Designing a minibinder against SH3 domain-binding glutamic acid-rich-like protein 3

A valine in a loop stood out as the hydrophobic centre of a largely polar site on the target, SH3 domain-binding glutamic acid-rich-like protein 3 from Archosauria.

Target sequence: MPAGRRRGCRSSLPPFFHPPSLPRCSPGRAGAGSGRDRTLSTLKVYSTSVTGSREIKSQQSEVTRILDGKNIKYELVDISQDNALREEMRAKAGNPKAIPPQIVNGDQYCGDYELFVEAVEQNTLQEFLKLA

Starting 76-residue minibinder: SDEKIYNKIYNIVILTLEILEYEPDPDERIENLEDLIDDLYDLLEETDNPEIIIIIKILISILEYILEEVKRRKQQ

A model of the two together, with the target as the first chain:
Amino acid sequence: MPAGRRRGCRSSLPPFFHPPSLPRCSPGRAGAGSGRDRTLSTLKVYSTSVTGSREIKSQQSEVTRILDGKNIKYELVDISQDNALREEMRAKAGNPKAIPPQIVNGDQYCGDYELFVEAVEQNTLQEFLKLA
Amino acid sequence: SDEKIYNKIYNIVILTLEILEYEPDPDERIENLEDLIDDLYDLLEETDNPEIIIIIKILISILEYILEEVKRRKQQ
Repeated sequence: MPAGRRRGCRSSLPPFFHPPSLPRCSPGRAGAGSGRDRTLSTLKVYSTSVTGSREIKSQQSEVTRILDGKNIKYELVDISQDNALREEMRAKAGNPKAIPPQIVNGDQYCGDYELFVEAVEQNTLQEFLKLA
Repeated sequence: SDEKIYNKIYNIVILTLEILEYEPDPDERIENLEDLIDDLYDLLEETDNPEIIIIIKILISILEYILEEVKRRKQQ
């Protein structure tokens, strides 16, 4: 467990964090613009820029390459920046041992790397990402 | 921000300890440590704070020492 002894970490539960007045992702993030009424649910890819694992880095890169190549908008969330983001990822995955990459759409858990790759191979990525 | 960089440094320290305790394959240990050292060099580019730069350089020296010890023990 990280020994981040920062009392008063202010990251609250993520279900209440939607862009309130702009349908676009906030400017300091993946920079993906909004183009549809579905901006209330935002696709997030949890990742880590610090991992010590080429496998995890490769998995994260494959997810983002595929999403970029299909022009699917998402926010890239780097959990190494704040322990609260790691806890957010694990809470949404329902797994206290979850590791990146993890994909969510708003409050809905989509899956991890294995499930993402399976959805790409089976041509069910839209269903996997909850883009209905 | 400096807080984000300190959190990344903390994660690198924890990951180093996990590799040494739980990764028994010396080739994987070497690869994982090399990746963390690369992450430290990337962090040097993310900050202009001289205190953080000193901490990162110290950590690079420590991880490089650990890496060389892992390599030395693999050769034995």

The binder's first helix rested I12 and L15 on that valine, target V50, while its second helix lay across target G52 and offered acidic side chains to target R54 and K57. All structures and outcomes here were computed, not measured. Each candidate was built on the parent sequence, meaning the best binder up to that point.

1. With L to F at position 15, predicted association deteriorated sharply. The leucine had sat against target V50 and T51, and the variant could not be placed reliably. A rigid aromatic ring probably fitted this loop poorly.

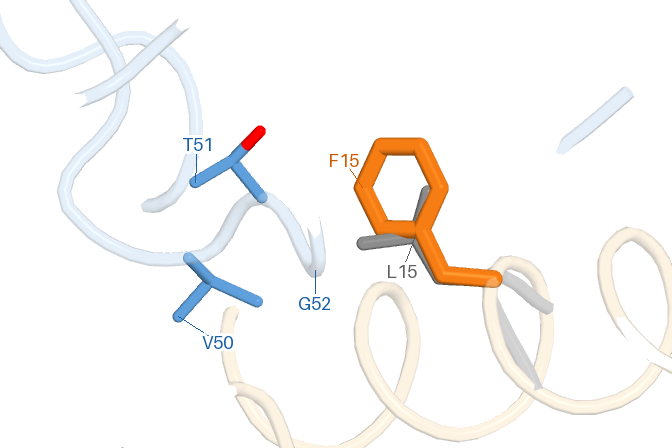
L to F at position 15, overlaid on the parent's pose near target V50, T51 and G52, with the old side chain gray, the new one orange and target residues blue. Only one of the repeated predictions is pictured each time, with dashes for its possible hydrogen bonds; the text goes by what most predictions agree on, which may be fewer bonds.

2. Predicted binding by the candidate carrying N to S at position 32, L to F at 36 and D to G at 39 fell far behind the parent's. Binder N32 and L36 had covered target G52, and D39 had paired with target K57. No dependable pose emerged, perhaps through crowding, the lost charge or glycine loosening the helix.

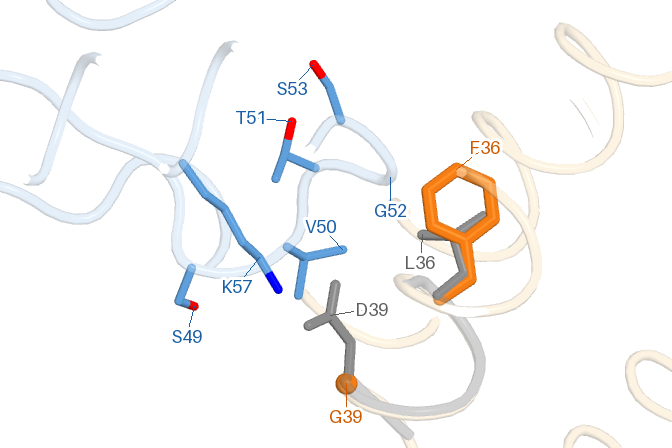
D to G at position 39 and L to F at 36, overlaid on the parent's pose near target G52 and K57.

3. When the binder took Y to F at position 10, I to L at 12 and I to K at 19, the complex was expected to form far less readily. Its geometry became uncertain. Of the replaced residues, only I12 had held a steady contact, with target V50, so its shape may have mattered.

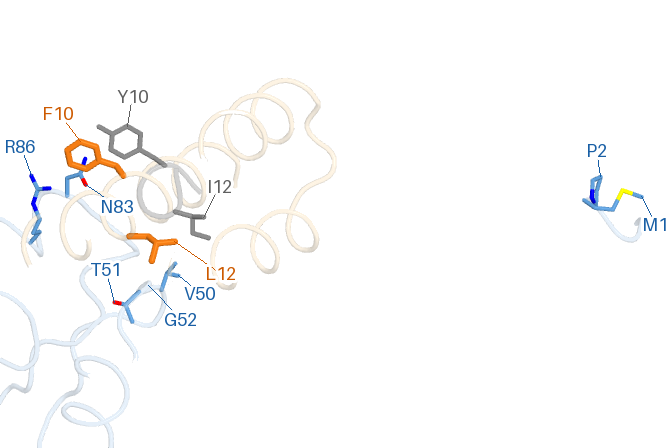
Y to F at position 10 and I to L at 12, with target V50, N83 and R86.

4. With K to N at position 4, modelled association deteriorated. Both side chains touched target Q81, but the binder shifted. Its N7 and D35 gained hydrogen bonds to the target backbone, while E31 lost its salt bridge to target R54, possibly the costlier change.

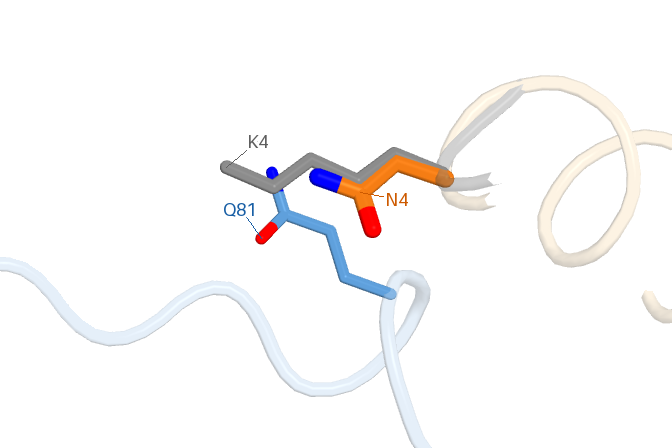
K to N at position 4 beside target Q81, with the parent overlaid on the new pose.

5. Computed binding with N to Q at position 7, D to E at 35 and L to F at 36 trailed the parent's badly. Binder N7 and D35 had hydrogen-bonded to the backbone of target S80 and G52 respectively, and L36 had leaned on that glycine. No convincing pose remained, suggesting that larger side chains upset the close fit.

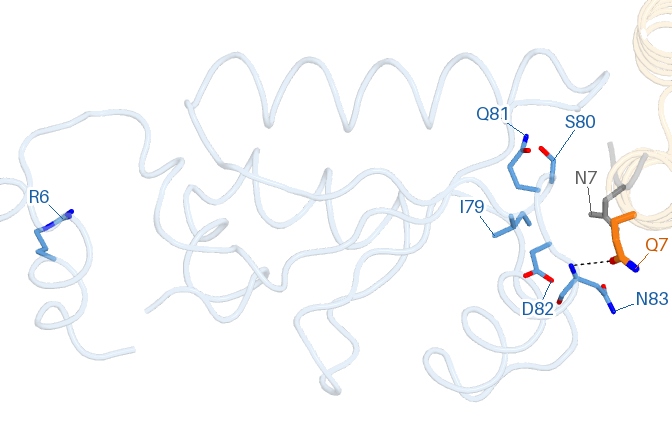
N to Q at position 7, with target S80, Q81 and D82.

6. Given E to Y at position 3, K to Q at 4 and L to I at 15, the complex was predicted to form more readily. Binder E3 had only grazed target Q81, whereas Y3 lay against target D82 and hydrogen-bonded to it. Binder Q4 kept the contact with target Q81, and I15 touched target F16 and T51. The pose shifted, and binder D35 lost its salt bridge to target K57. Replacing an acid near an aspartate may have helped, though no mutation was tested alone. This became the parent sequence.

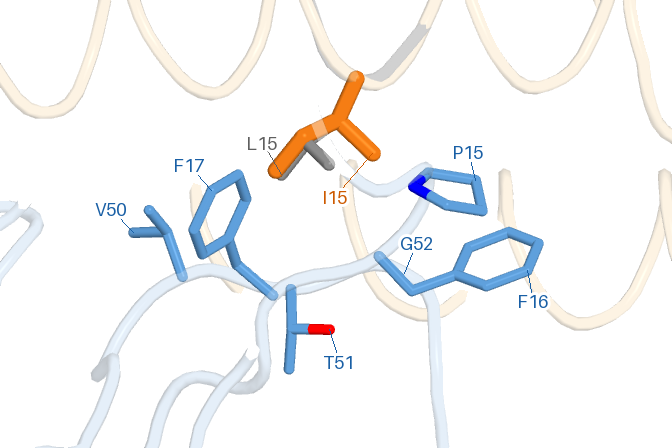
L to I at position 15 near target F16, V50 and T51, with the previous binder overlaid on the new pose.

7. With N to T at position 7, N to T at 32 and D to V at 39, predicted association weakened greatly. Binder N7 and D39 had hydrogen-bonded to the backbone of target S80 and T51 respectively, while N32 had touched target G52. The beta-branched replacements gave no reliable pose, perhaps because threonine is shorter and valine's side chain cannot hydrogen-bond.

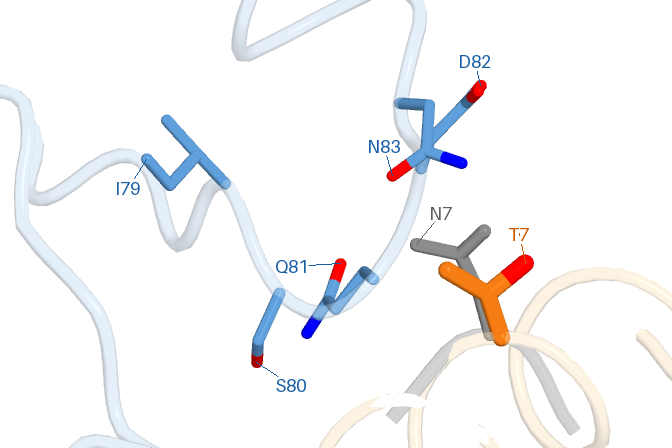
N to T at position 7, with target S80, Q81 and N83.

8. Modelled binding with Y to D at position 3, I to V at 12 and D to H at 39 dropped far below the parent's. Binder Y3 had engaged target D82, and I12 and D39 had both met target V50. The placement became uncertain, plausibly from repulsion between aspartates or poorer packing around the target valine.

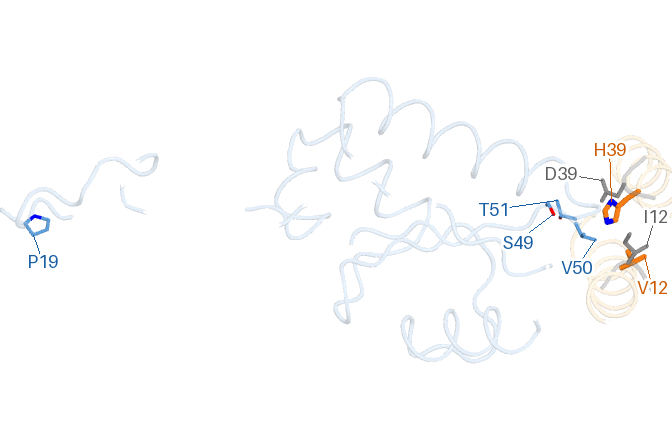
D to H at position 39 and I to V at 12, with target S49, V50 and T51.

9. After I to K at position 12, Y to E at 22 and D to P at 35, the complex was expected to form much less readily. The old residues had contacted target V50, R10 and R54 respectively, and no trustworthy pose survived. A charge against valine and a proline within a helix were both likely liabilities.

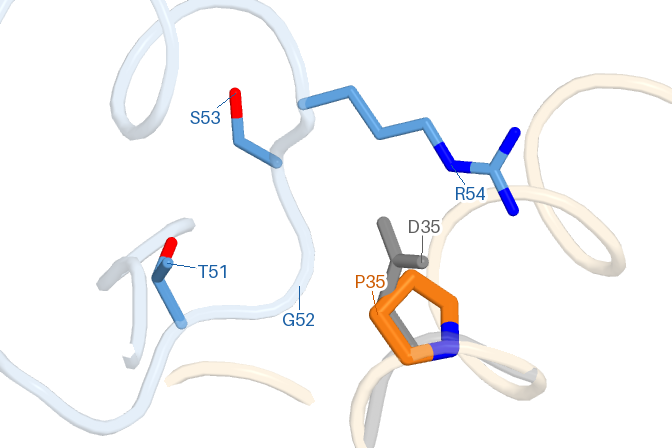
D to P at position 35, overlaid on the parent's pose near target G52 and R54.

10. With Q to Y at position 4, K to M at 8 and L to H at 36, computed association deteriorated severely. Binder Q4 and L36 had touched target Q81 and G52, while K8 had hydrogen-bonded to target S49 and paired with target D78. Methionine cannot replace those polar links, which may partly explain why no clear pose was found.

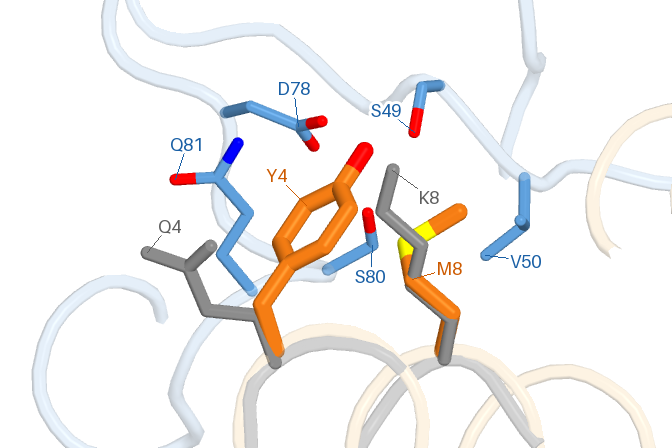
K to M at position 8 and Q to Y at 4, overlaid on the parent's pose near target S49, D78 and Q81.

11. Predicted binding with D to V at position 35 surpassed the parent's. Valine gave up the salt bridge to target R54 but still lay against target G52 and R54, and also reached target K57. Binder I15 picked up target V50, although Y3 lost its hydrogen bond. Nonpolar packing apparently served this position better than charge, and the candidate became the parent sequence.

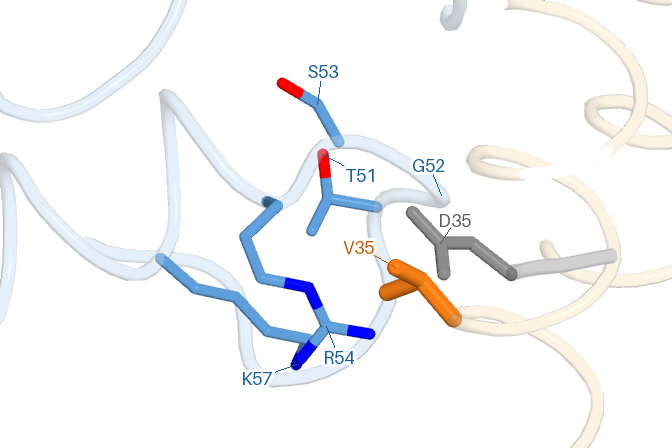
D to V at position 35, with target G52, R54 and K57.

12. When the binder took Q to D at position 4, I to L at 14 and L to I at 36, the complex was predicted to form far less readily. Binder D4 still met target Q81, and I36 touched target T51 as well as G52. However, L14 only brushed target F16, and binder N11 and E18 let go of target F16 and F17. Those losses may have contributed but hardly explained so large a drop.

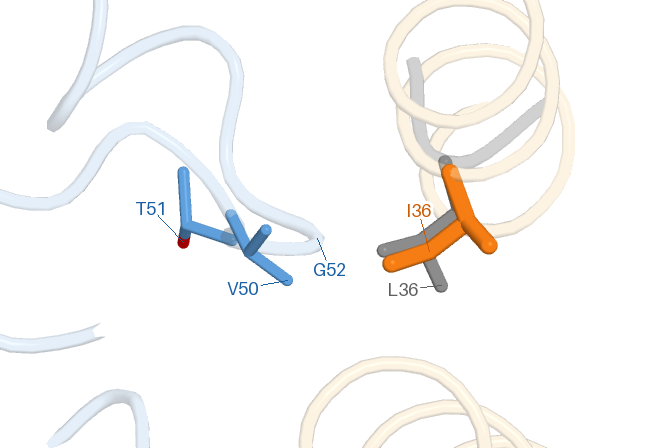
L to I at position 36, with target V50, T51 and G52.

13. With E to K at position 28, E to L at 31 and D to N at 39, modelled association worsened greatly. Position 28 left target P20, and position 31 nearly lost target R54 as the binder moved. Binder N39 kept the hydrogen bond to the backbone of target T51 but not the salt bridge to target K57, hinting that the charge mattered.

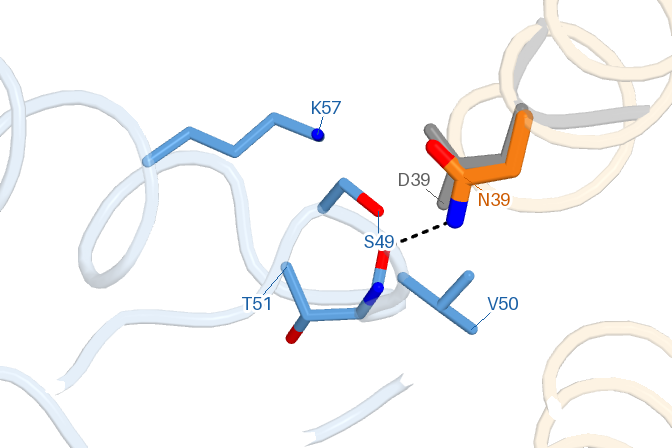
D to N at position 39 near target T51 and K57, with the parent overlaid on the new pose.

14. Computed binding with Y to F at position 3, N to Y at 11 and I to F at 15 lagged far behind the parent's. Binder F3 stayed on target D82, Y11 traded a hydrogen bond to target S80 for bonds to target N83 and R86, and F15 added target F17. These contacts did not account for the decline.

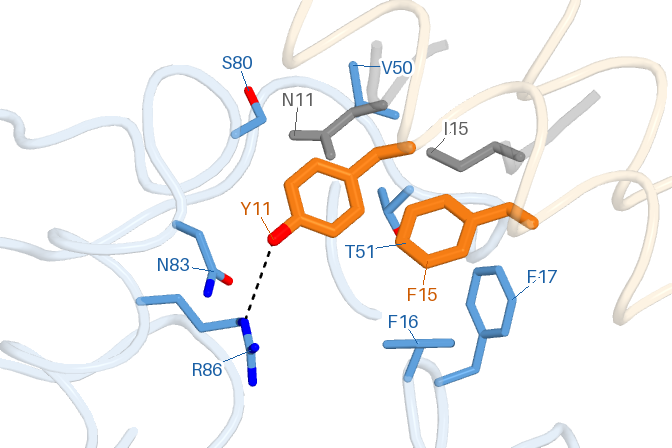
N to Y at position 11 and I to F at 15, with target F16, F17, V50, N83 and R86.

15. Given D to Y at position 27, E to D at 31 and D to E at 38, the complex was expected to form about as readily. Position 27 still had no steady contact. Binder D31 and E38 gained salt bridges to target R54, possibly offset by first-helix contacts lost as the pose shifted. The parent sequence was kept.

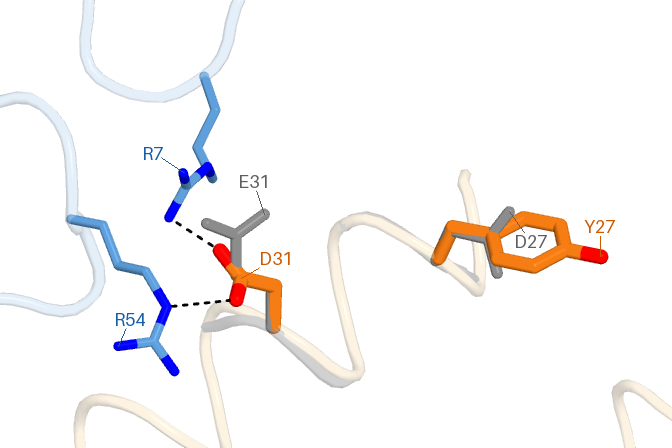
E to D at position 31 and D to Y at 27, with target R7 and R54 and the parent overlaid on the new pose.

16. With I to E at position 14, E to K at 28 and D to E at 39, predicted association improved. Position 14 exchanged contact with target F16 for a salt bridge to target R86, and position 28 left target P20 without finding a steady partner. Binder E39 kept its links to target K57 and the T51 backbone, adding contact with target V50 and hydrogen bonds to the target's T51 side chain and G52 backbone. Glutamate's longer reach plausibly suited the loop, though its share of the gain was not isolated. All three mutations were kept.

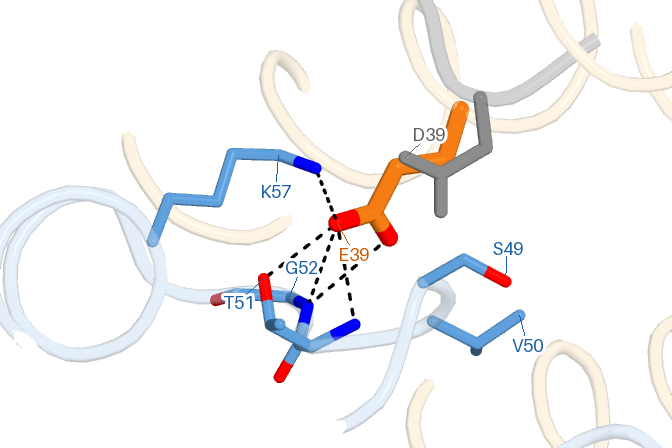
D to E at position 39, with target V50, T51, G52 and K57.

Candidate 16 was the best overall, with a confidently modelled interface and far better predicted binding than the start.

Final sequence: SDYQIYNKIYNIVEITLEILEYEPDPDKRIENLEVLIDELYDLLEETDNPEIIIIIKILISILEYILEEVKRRKQQ

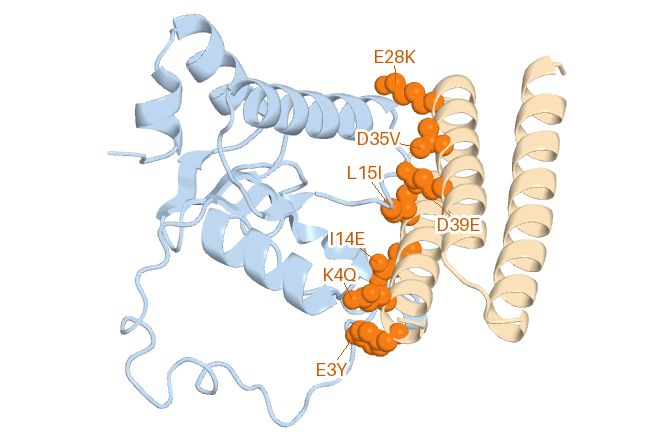
The final complex, with the target pale blue, the binder pale orange and side chains that differ from the start as orange spheres.

Overall, the predictions favored aliphatic side chains on the target loop: binder I12 and I15 against target V50, and V35 and L36 over target G52. Around these they favored complementary charges, with binder K8 at target D78, E14 at target R86, and E39 at target K57, where it also hydrogen-bonded to the loop. Binder Y3, Q4, N7 and N11 supplied neutral polar partners for the target stretch from S80 to N83.

The predictions disfavored phenylalanine at position 15 and asparagine at position 4, each tested alone. Every candidate that replaced binder N7, K8, I12 or L36, or removed the acid at position 39, also fared far worse, though always with other mutations present.